Mutational analysis of an antibody Fv against nitrite reductase

The target was nitrite reductase [NAD(P)H] from Planctomycetota, possibly a single domain of it: MKDDDELCICFHVSRRKVVQYIRVEKPSRVSQLSQCFGAGTGCGWCRPYLKQLMQQERPESLELPNAEAYASRRIEYRQQHP

The starting Fv comprised a heavy chain (HC) and a light chain (LC), each numbered sequentially: VH: QVQLQESGPGLVKPSETLSLTCTVSGFSISNAIWHWVRQAPGKGLEWLGVISYKRVTFYNTPFTSRLTISVDTSKNQFSLKLSSVTAADTAVYYCARQLGSALDHWGQGTLVTVSS VL: EIVLTQSPDFQSVTPKEKVTITCRASQSVDDLLHWYQQKPDQSPKLLIKHADELLSGIPSRFSGSGSGTDFTLTINSLEAEDAATYYCQQFIRIPQTFGQGTKLEIK

The two are predicted to dock like this:
């Protein structure tokens, strides 16, 4: 996943915006990431990845799927969670 | 300072389309996520739907075939259309702002009555 | 869909008493659970976000607790103006559902 790829697809929130929010605001709870343009309050797909980013000392270095794979897996997730 | 105000007809005939507009002042509509919620007389709150950044919409399951939410950035407004209404759609309709994870500002509400 | 069940549906209370309202979720909502107050003929007002974060301007007699599926709103010393209906709302995923409400009245 590149920095400008969408991490929260529901609300069009990029990886860059989430990582920058974590580094600057230093939130203590995953739910506080919602202050970053509503991240994690949509379909639920991105929440496991938001949790992983919060657990990293260097969130910018976390390996995430590329944008195509990420979007394809979300489609499958949403079919199982209508 | 931020204000939301619902407007539209208070009376709608059965089978017609209920149409409401929420006018936002003191805040740019492009900088938040916007919801519609309704409340039938004497009943609880019912979430209807949301319009997010770049106009992506989500609707509550019972309304997916009848509900449309849209935004007009030039007027700083967003709107609700609910087609094929029945008496069961009589309610106070609220618009609300999501900034973060909660509905932190609500409109005053407007009663819409569906009656012959 | 995540169902939120509040308890009690209704309670008649005396001023200065401690009041406890519960909200149970059908599946975990983490801490993305909010509380709203609605007085008669008014729109809802956000009291508490993220289970326990009291909004600015809300009296300190209000508090919230809980995580996962079980949540509590507490009014430590009830005032007459607290007569209202209280709703919980989950925000973990769409559709972002409300509890059925708890109506508090003054004896």
């Amino acid at each position: 996943m590149k920095d400008d790829d969408e991490l929260c697809i529901c609300f069009h929130v990029s990886r860059r915006k989430v990582v920058q929010y974590i580094r600057v605001e230093k939130p203590s709870r995953v739910s506080q990431l919602s202050q970053c343009f509503g991240a994690g309050t949509g379909c639920g797909w991105c929440r496991p990845y938001l949790k992983q980013l919060m657990q990293q000392e260097r969130p910018e270095s976390l390996e995430l799927p590329n944008a195509e794979a990420y979007a394809s897996r979300r489609i499958e997730y949403r079919q199982q969670h209508p | 300072q931020v204000q939301l105000q619902e407007s539209g007809p208070g009376l709608v005939k059965p089978s017609e389309t209920l149409s409401l507009t929420c006018t936002v002042s003191g805040f740019s509509i492009s900088n938040a996520i916007w919801h519609w919620v309704r409340q039938a007389p004497g009943k609880g709150l019912e979430w209807l739907g949301v319009i997010s950044y770049k106009r992506v919409t989500f609707y509550n399951t019972p309304f997916t075939s009848r509900l449309t939410i849209s935004v007009d950035t030039s007027k700083n407004q967003f709107s609700l259309k609910l087609s094929s209404v029945t008496a069961a759609d009589t309610a106070v309709y609220y618009c609300a702002r999501q900034l973060g994870s909660a509905l932190d500002h609500w409109g005053q509400g407007t009663l819409v009555t569906v009656s012959s | 869909e995540i169902v939120l069940t509040q308890s009690p549906d209704f309670q008649s209370v005396t001023p200065k008493e401690k009041v406890t309202i519960t909200c149970r979720a059908s599946q975990s909502v983490d801490d993305l659970l909010h509380w709203y107050q609605q007085k008669p003929d008014q729109s809802p007002k956000l009291l508490i976000k993220h289970a326990d974060e009291l909004l600015s301007g809300i009296p300190s007699r209000f508090s919230g607790s809980g995580s996962g599926t079980d949540f509590t709103l507490t009014i430590n010393s009830l005032e007459a103006e607290d007569a209202a209906t209280y709703y919980c709302q989950q925000f973990i995923r769409i559709p972002q559902t409300f509890g059925q409400g708890t109506k508090l009245e003054i004896k």

All structures and outcomes reported here were computed predictions, and none was measured experimentally.

Round 1 combined HC I33F with LC F91N, and predicted affinity fell relative to the starting design. HC I33 had rested against target F11, and the larger phenylalanine also reached F37 and G38. LC N91, however, only grazed target T41, where the original ring had packed, and LC Q96 lost its hydrogen bond to the T41 backbone. HC S52 and HC F58 also lost packing. These losses may have outweighed the gains, and the starting design remained the incumbent.

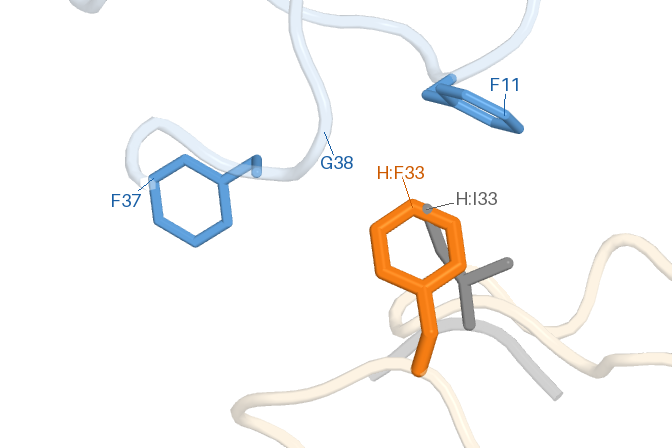
HC I33F, with the old side chain in gray, the new one in orange, and target F11, F37 and G38 in blue. Only one of the repeated predictions is pictured each time, with dashes for its possible hydrogen bonds; the description keeps to bonds found in a majority of the models.

In round 2, HC V56L and LC R93H were predicted to diminish binding greatly. HC V56 had lain against target H12, while LC R93 had lightly touched target G42, C43, G44, Y77 and H81. The variant could not be placed reliably on the target, so its contacts offered no explanation.

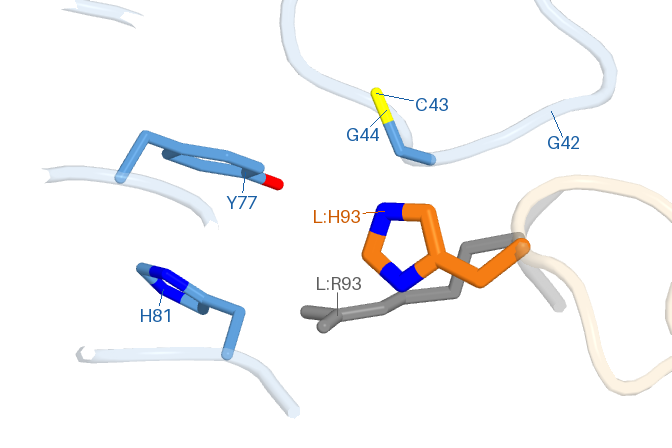
LC R93H beside target G42, C43, G44, Y77 and H81.

Round 3 introduced LC D52K and LC I94K, and predicted affinity fell sharply. LC D52 had formed a salt bridge with target R29, and LC I94 had held target G42 through packing and a backbone hydrogen bond. No dependable complex emerged, but a lysine facing R29 would plausibly have replaced attraction with repulsion.

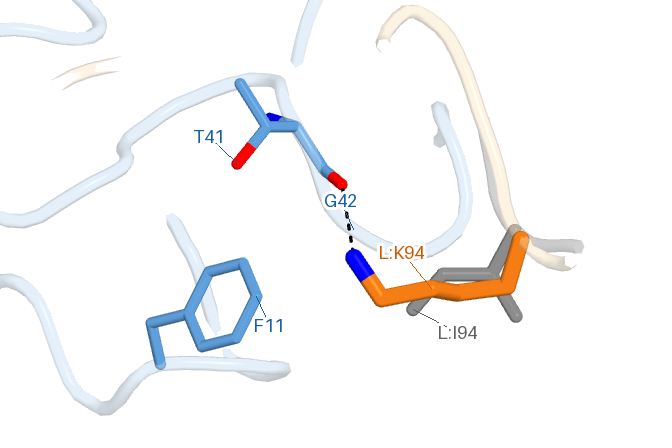
LC I94K with target F11, T41 and G42.

HC S101Y with LC R93T, in round 4, was far inferior by the score. The small HC S101 had hydrogen-bonded to target S34, and a tyrosine may have been too bulky there. The binding geometry was uncertain, however, and the loss of the LC arginine could also have mattered.

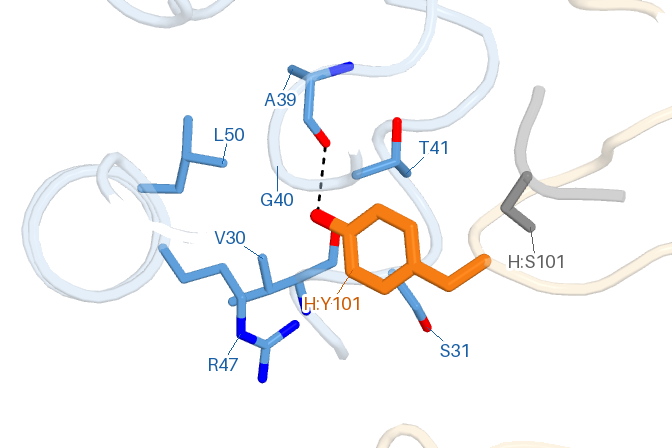
HC S101Y among target residues including S31, G40, T41 and R47.

Round 5 paired HC Y53F with LC R93N, and predicted affinity fell. The first mutation removed a hydroxyl from the ring lying against target F37, and the second removed a positive charge near target G42 to G44. Without a trustworthy structure, the cause remained unresolved.

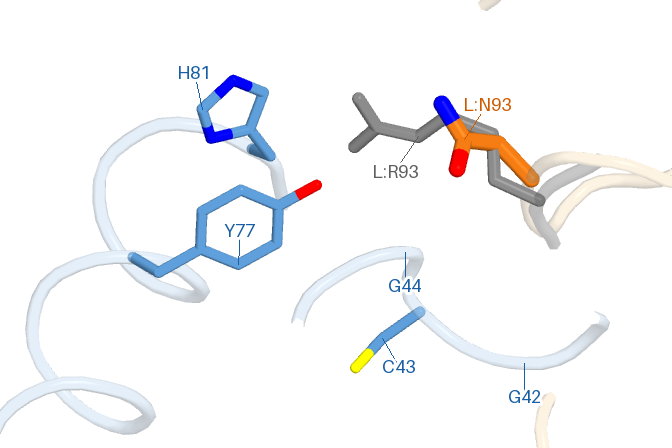
LC R93N near target G42, C43, G44, Y77 and H81.

In round 6, HC I33L and LC F91M were predicted to boost binding, and the variant became the incumbent. HC L33 kept the contact with target F11 and added F37, suggesting that leucine's branching suited this aromatic patch. LC M91 only brushed target G40 and T41. Close packing from LC position 91 therefore appeared dispensable, although neither mutation could be credited alone.

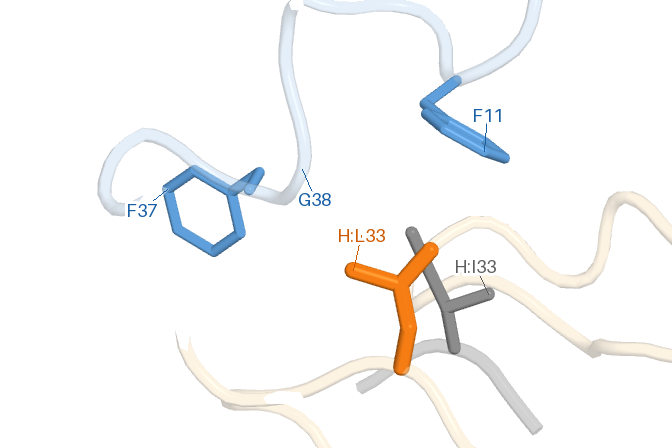
HC I33L with target F11, F37 and G38.

Round 7 brought HC V56T and LC H50Q, and predicted affinity rose. Threonine resembles valine in shape but carries a hydroxyl, and at HC position 56 a hydrogen bond to target H12 replaced simple packing. LC Q50 preserved the histidine's backbone hydrogen bond to target R29 and its packing against S31, while adding a hydrogen bond to S31. Both mutations thus gave polar target residues a new partner, a plausible source of the gain, and both were carried forward.

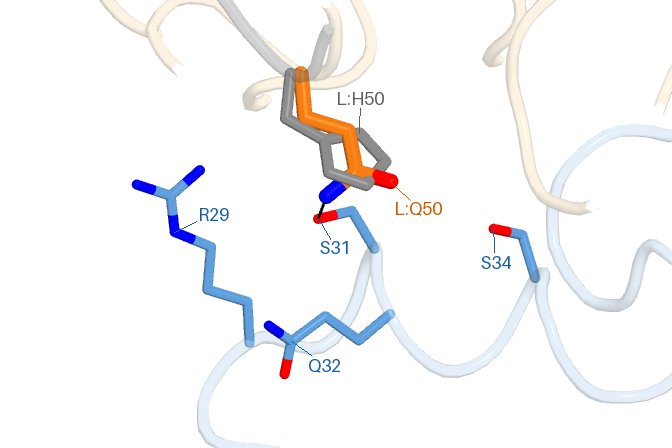
LC H50Q beside target R29, S31, Q32 and S34.

With HC G100R and LC R93Q in round 8, predicted affinity fell steeply. HC G100 had skimmed target S34, Q35 and G38, perhaps leaving little room for arginine. In the incumbent, LC R93 packed against target C43 and H81, so shortening it may also have been costly. The variant's placement was too uncertain to distinguish these possibilities.

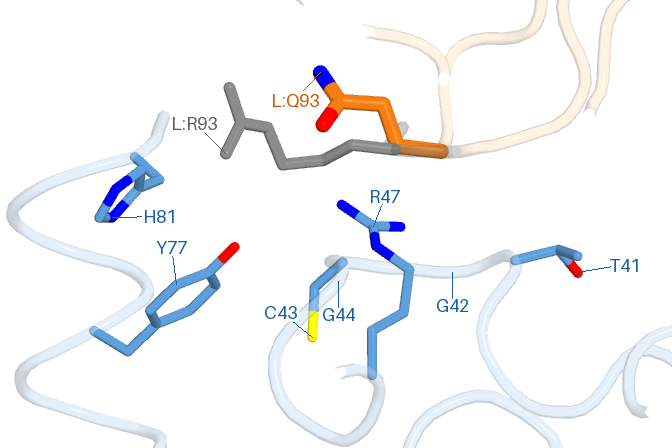
LC R93Q among target residues including C43, Y77 and H81.

Round 9 tested HC F58H and LC I94F, which together were superior by the score and entered the incumbent. HC H58 gave up packing against target F11 but stayed against C10 and hydrogen-bonded to its backbone. LC F94 retained the backbone hydrogen bond with target G42 and extended its packing from F11 and G42 to C10 and C43. The broad ring seemed well suited to spanning these two target loops. HC Y53 also gained a hydrogen bond to the backbone of target H12.

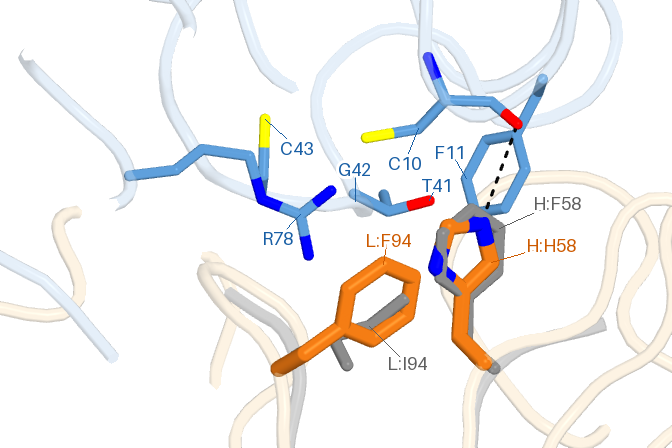
LC I94F and HC F58H with target C10, F11, T41, G42, C43 and R78.

In round 10, HC L33R and the reversion LC F94I were predicted to diminish binding severely. No reliable arrangement was obtained. Arginine introduced a charge where leucine had met the hydrophobic target F11 and F37, while isoleucine removed the ring that had reached target C10 and C43. Either could have contributed.

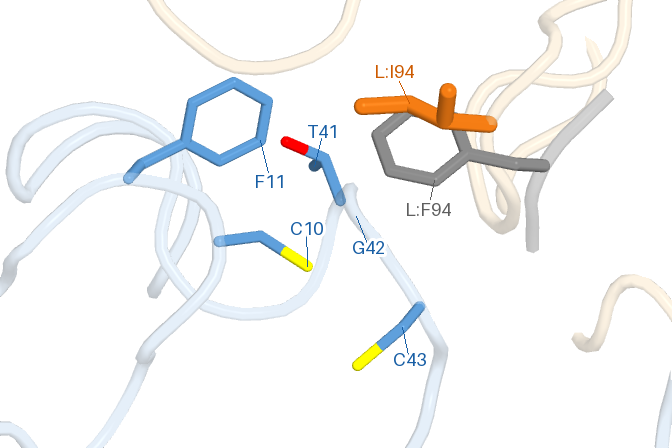
LC F94I beside target C10, F11, T41, G42 and C43.

Round 11 combined HC S101T with LC Q96N, and the result was far inferior by the score. HC S101 had made a backbone hydrogen bond to target S34, and LC Q96 had bonded to the backbone of target T41. An added methyl group might have crowded the first site, or a shorter amide fallen short at the second, but the modelled complex was too doubtful to tell.

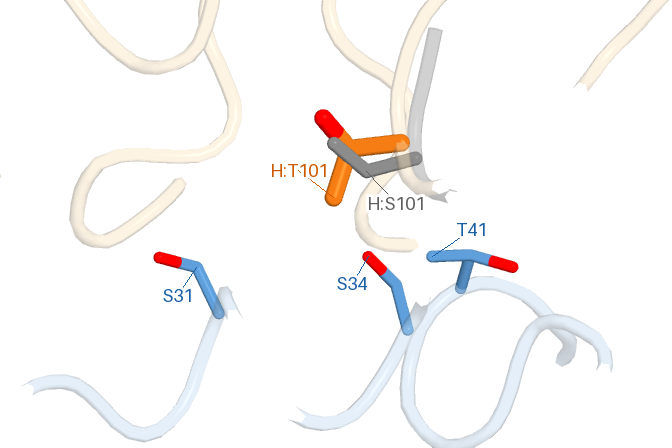
HC S101T with target S31, S34 and T41.

LC L32D and LC F94M followed in round 12, and predicted affinity fell markedly. LC D32 exchanged packing against target S31 and T41 for a salt bridge with R47. LC M94 still met target F11 and G42 but no longer covered C10 and C43, and HC Y53 lost its bond to target H12. The new charge pair apparently could not compensate for the lost contacts.

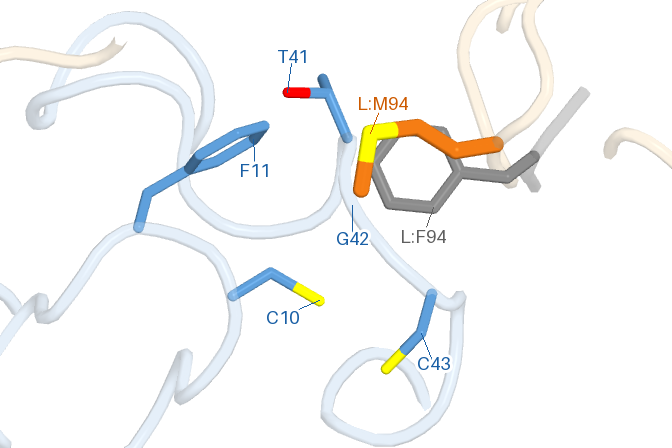
LC F94M near target C10, F11, T41, G42 and C43.

In round 13, HC T56H and LC F94L were predicted to diminish binding substantially. HC H56 kept a hydrogen bond to target H12 and added packing against it. LC L94 held on to target G42 but relinquished C10, F11 and C43, while LC Q96 lost its bond to target T41. The contacts pointed toward the missing ring, although the paired mutations prevented firm attribution.

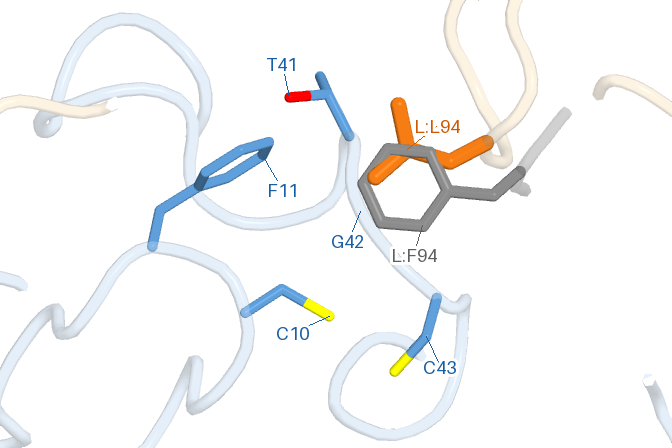
LC F94L with target C10, F11, T41, G42 and C43.

Round 14 made the single mutation LC Q50D, and predicted affinity fell sharply. Aspartate retained the backbone hydrogen bond to target R29 and the packing against S31, but lost the hydrogen bond to S31. LC F94 also slipped from target C43, and new contacts elsewhere, with target R47, Y77 and P82, did not compensate. Since histidine had also lacked the S31 bond, the size of the fall may have partly reflected the added charge near the acidic LC D31 and LC D52.

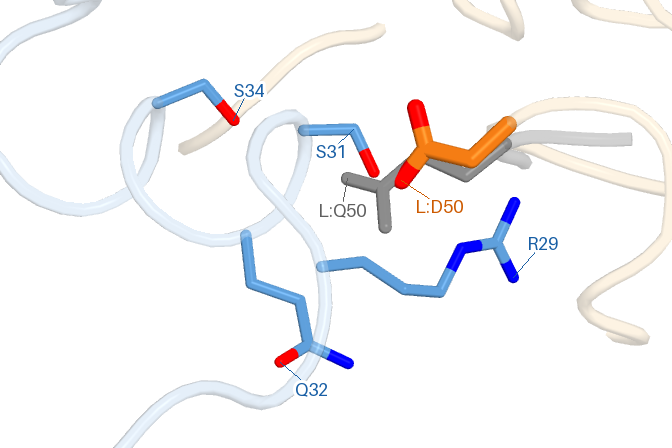
LC Q50D with target R29, S31, Q32 and S34.

HC L33F with LC D30E, in round 15, was much inferior by the score. HC L33 had rested on target F11 and F37, and LC D30 had formed salt bridges with target R47 and K51. Both mutations preserved general chemical character while adding size, suggesting a problem of fit, though no credible structure was available to confirm it.

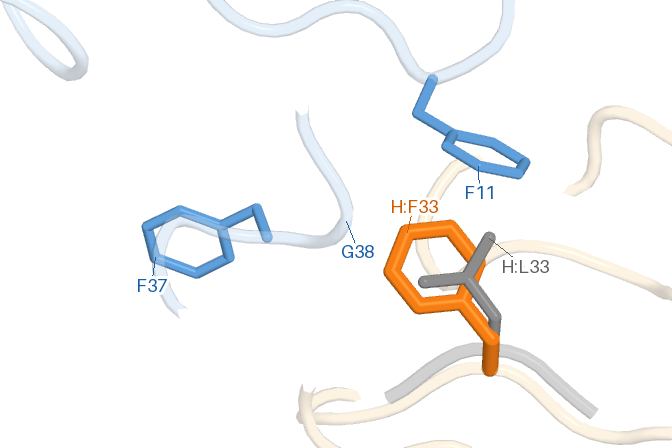
HC L33F beside target F11, F37 and G38.

Round 16 paired HC L33F with the reversion HC T56V, and predicted affinity again fell steeply. The binding mode was unresolved, but valine lacked the hydroxyl with which threonine could bond to target H12. Phenylalanine at HC position 33 had now fared poorly with three different partner mutations, which implicated it without isolating it.

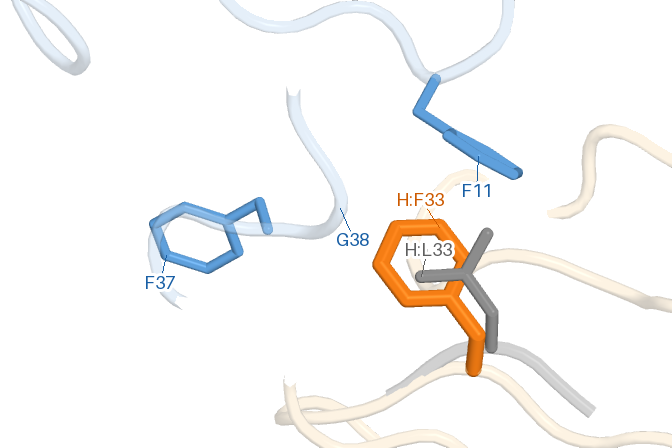
HC L33F and target residues F11, F37 and G38.

In round 17, HC H58E alone was predicted to boost binding and was retained. Glutamate abandoned the histidine's packing and hydrogen bond at target C10 and formed a salt bridge with target R78. HC S52 lost its contact with target F11, and HC Y53 its bond to target H12. Pairing with the arginine therefore seemed to be worth more than the contacts surrendered.

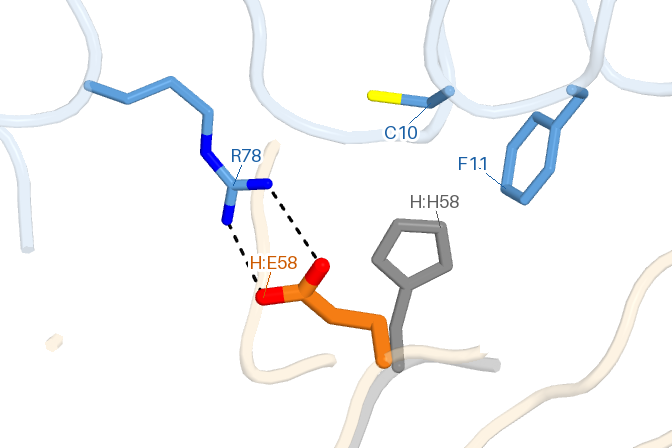
HC H58E with target C10, F11 and R78.

This incumbent was the best design overall and was far superior to the start by the score. It carried HC I33L, V56T and F58E together with LC H50Q, F91M and I94F: VH: QVQLQESGPGLVKPSETLSLTCTVSGFSISNALWHWVRQAPGKGLEWLGVISYKRTTEYNTPFTSRLTISVDTSKNQFSLKLSSVTAADTAVYYCARQLGSALDHWGQGTLVTVSS VL: EIVLTQSPDFQSVTPKEKVTITCRASQSVDDLLHWYQQKPDQSPKLLIKQADELLSGIPSRFSGSGSGTDFTLTINSLEAEDAATYYCQQMIRFPQTFGQGTKLEIK

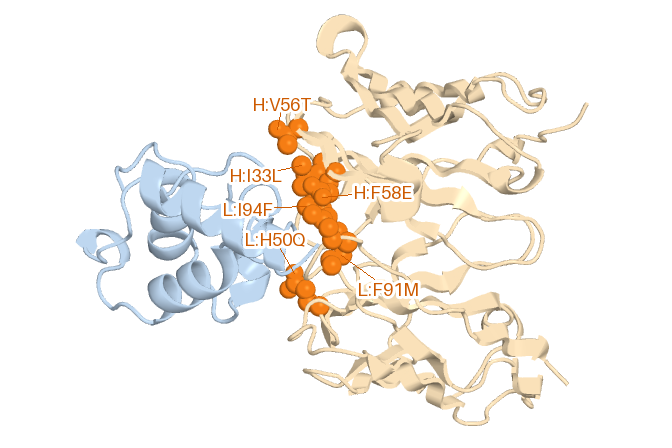
The final complex, with the target in pale blue, the binder in pale orange, and side chains differing from the start as orange spheres.

Taken together, the predictions favored acidic side chains opposite the target's basic residues: HC E58 against R78, LC D30 against R47 and K51, and LC D31, D52 and E53 around R29. Of these, only HC E58 was tested in isolation. At the target's loops they favored a medium aliphatic residue at HC position 33, against F11, and an aromatic ring at LC position 94, across C10, F11, G42 and C43. Neutral polar residues supplied hydrogen bonds, from HC T56 to target H12, LC Q50 to target S31, HC S101 to target S34, and HC Q98 and LC Q96 to target T41.

The predictions did not favor acid everywhere, and aspartate at LC position 50 was the clearest thing to avoid. With the weaker evidence of paired mutations, they also disfavored aspartate in place of LC L32, lengthening LC D30, reversing the charge of LC D52, phenylalanine or arginine at HC position 33, added bulk at HC positions 100 and 101, shortening LC Q96, and every tested replacement of LC R93 or LC F94.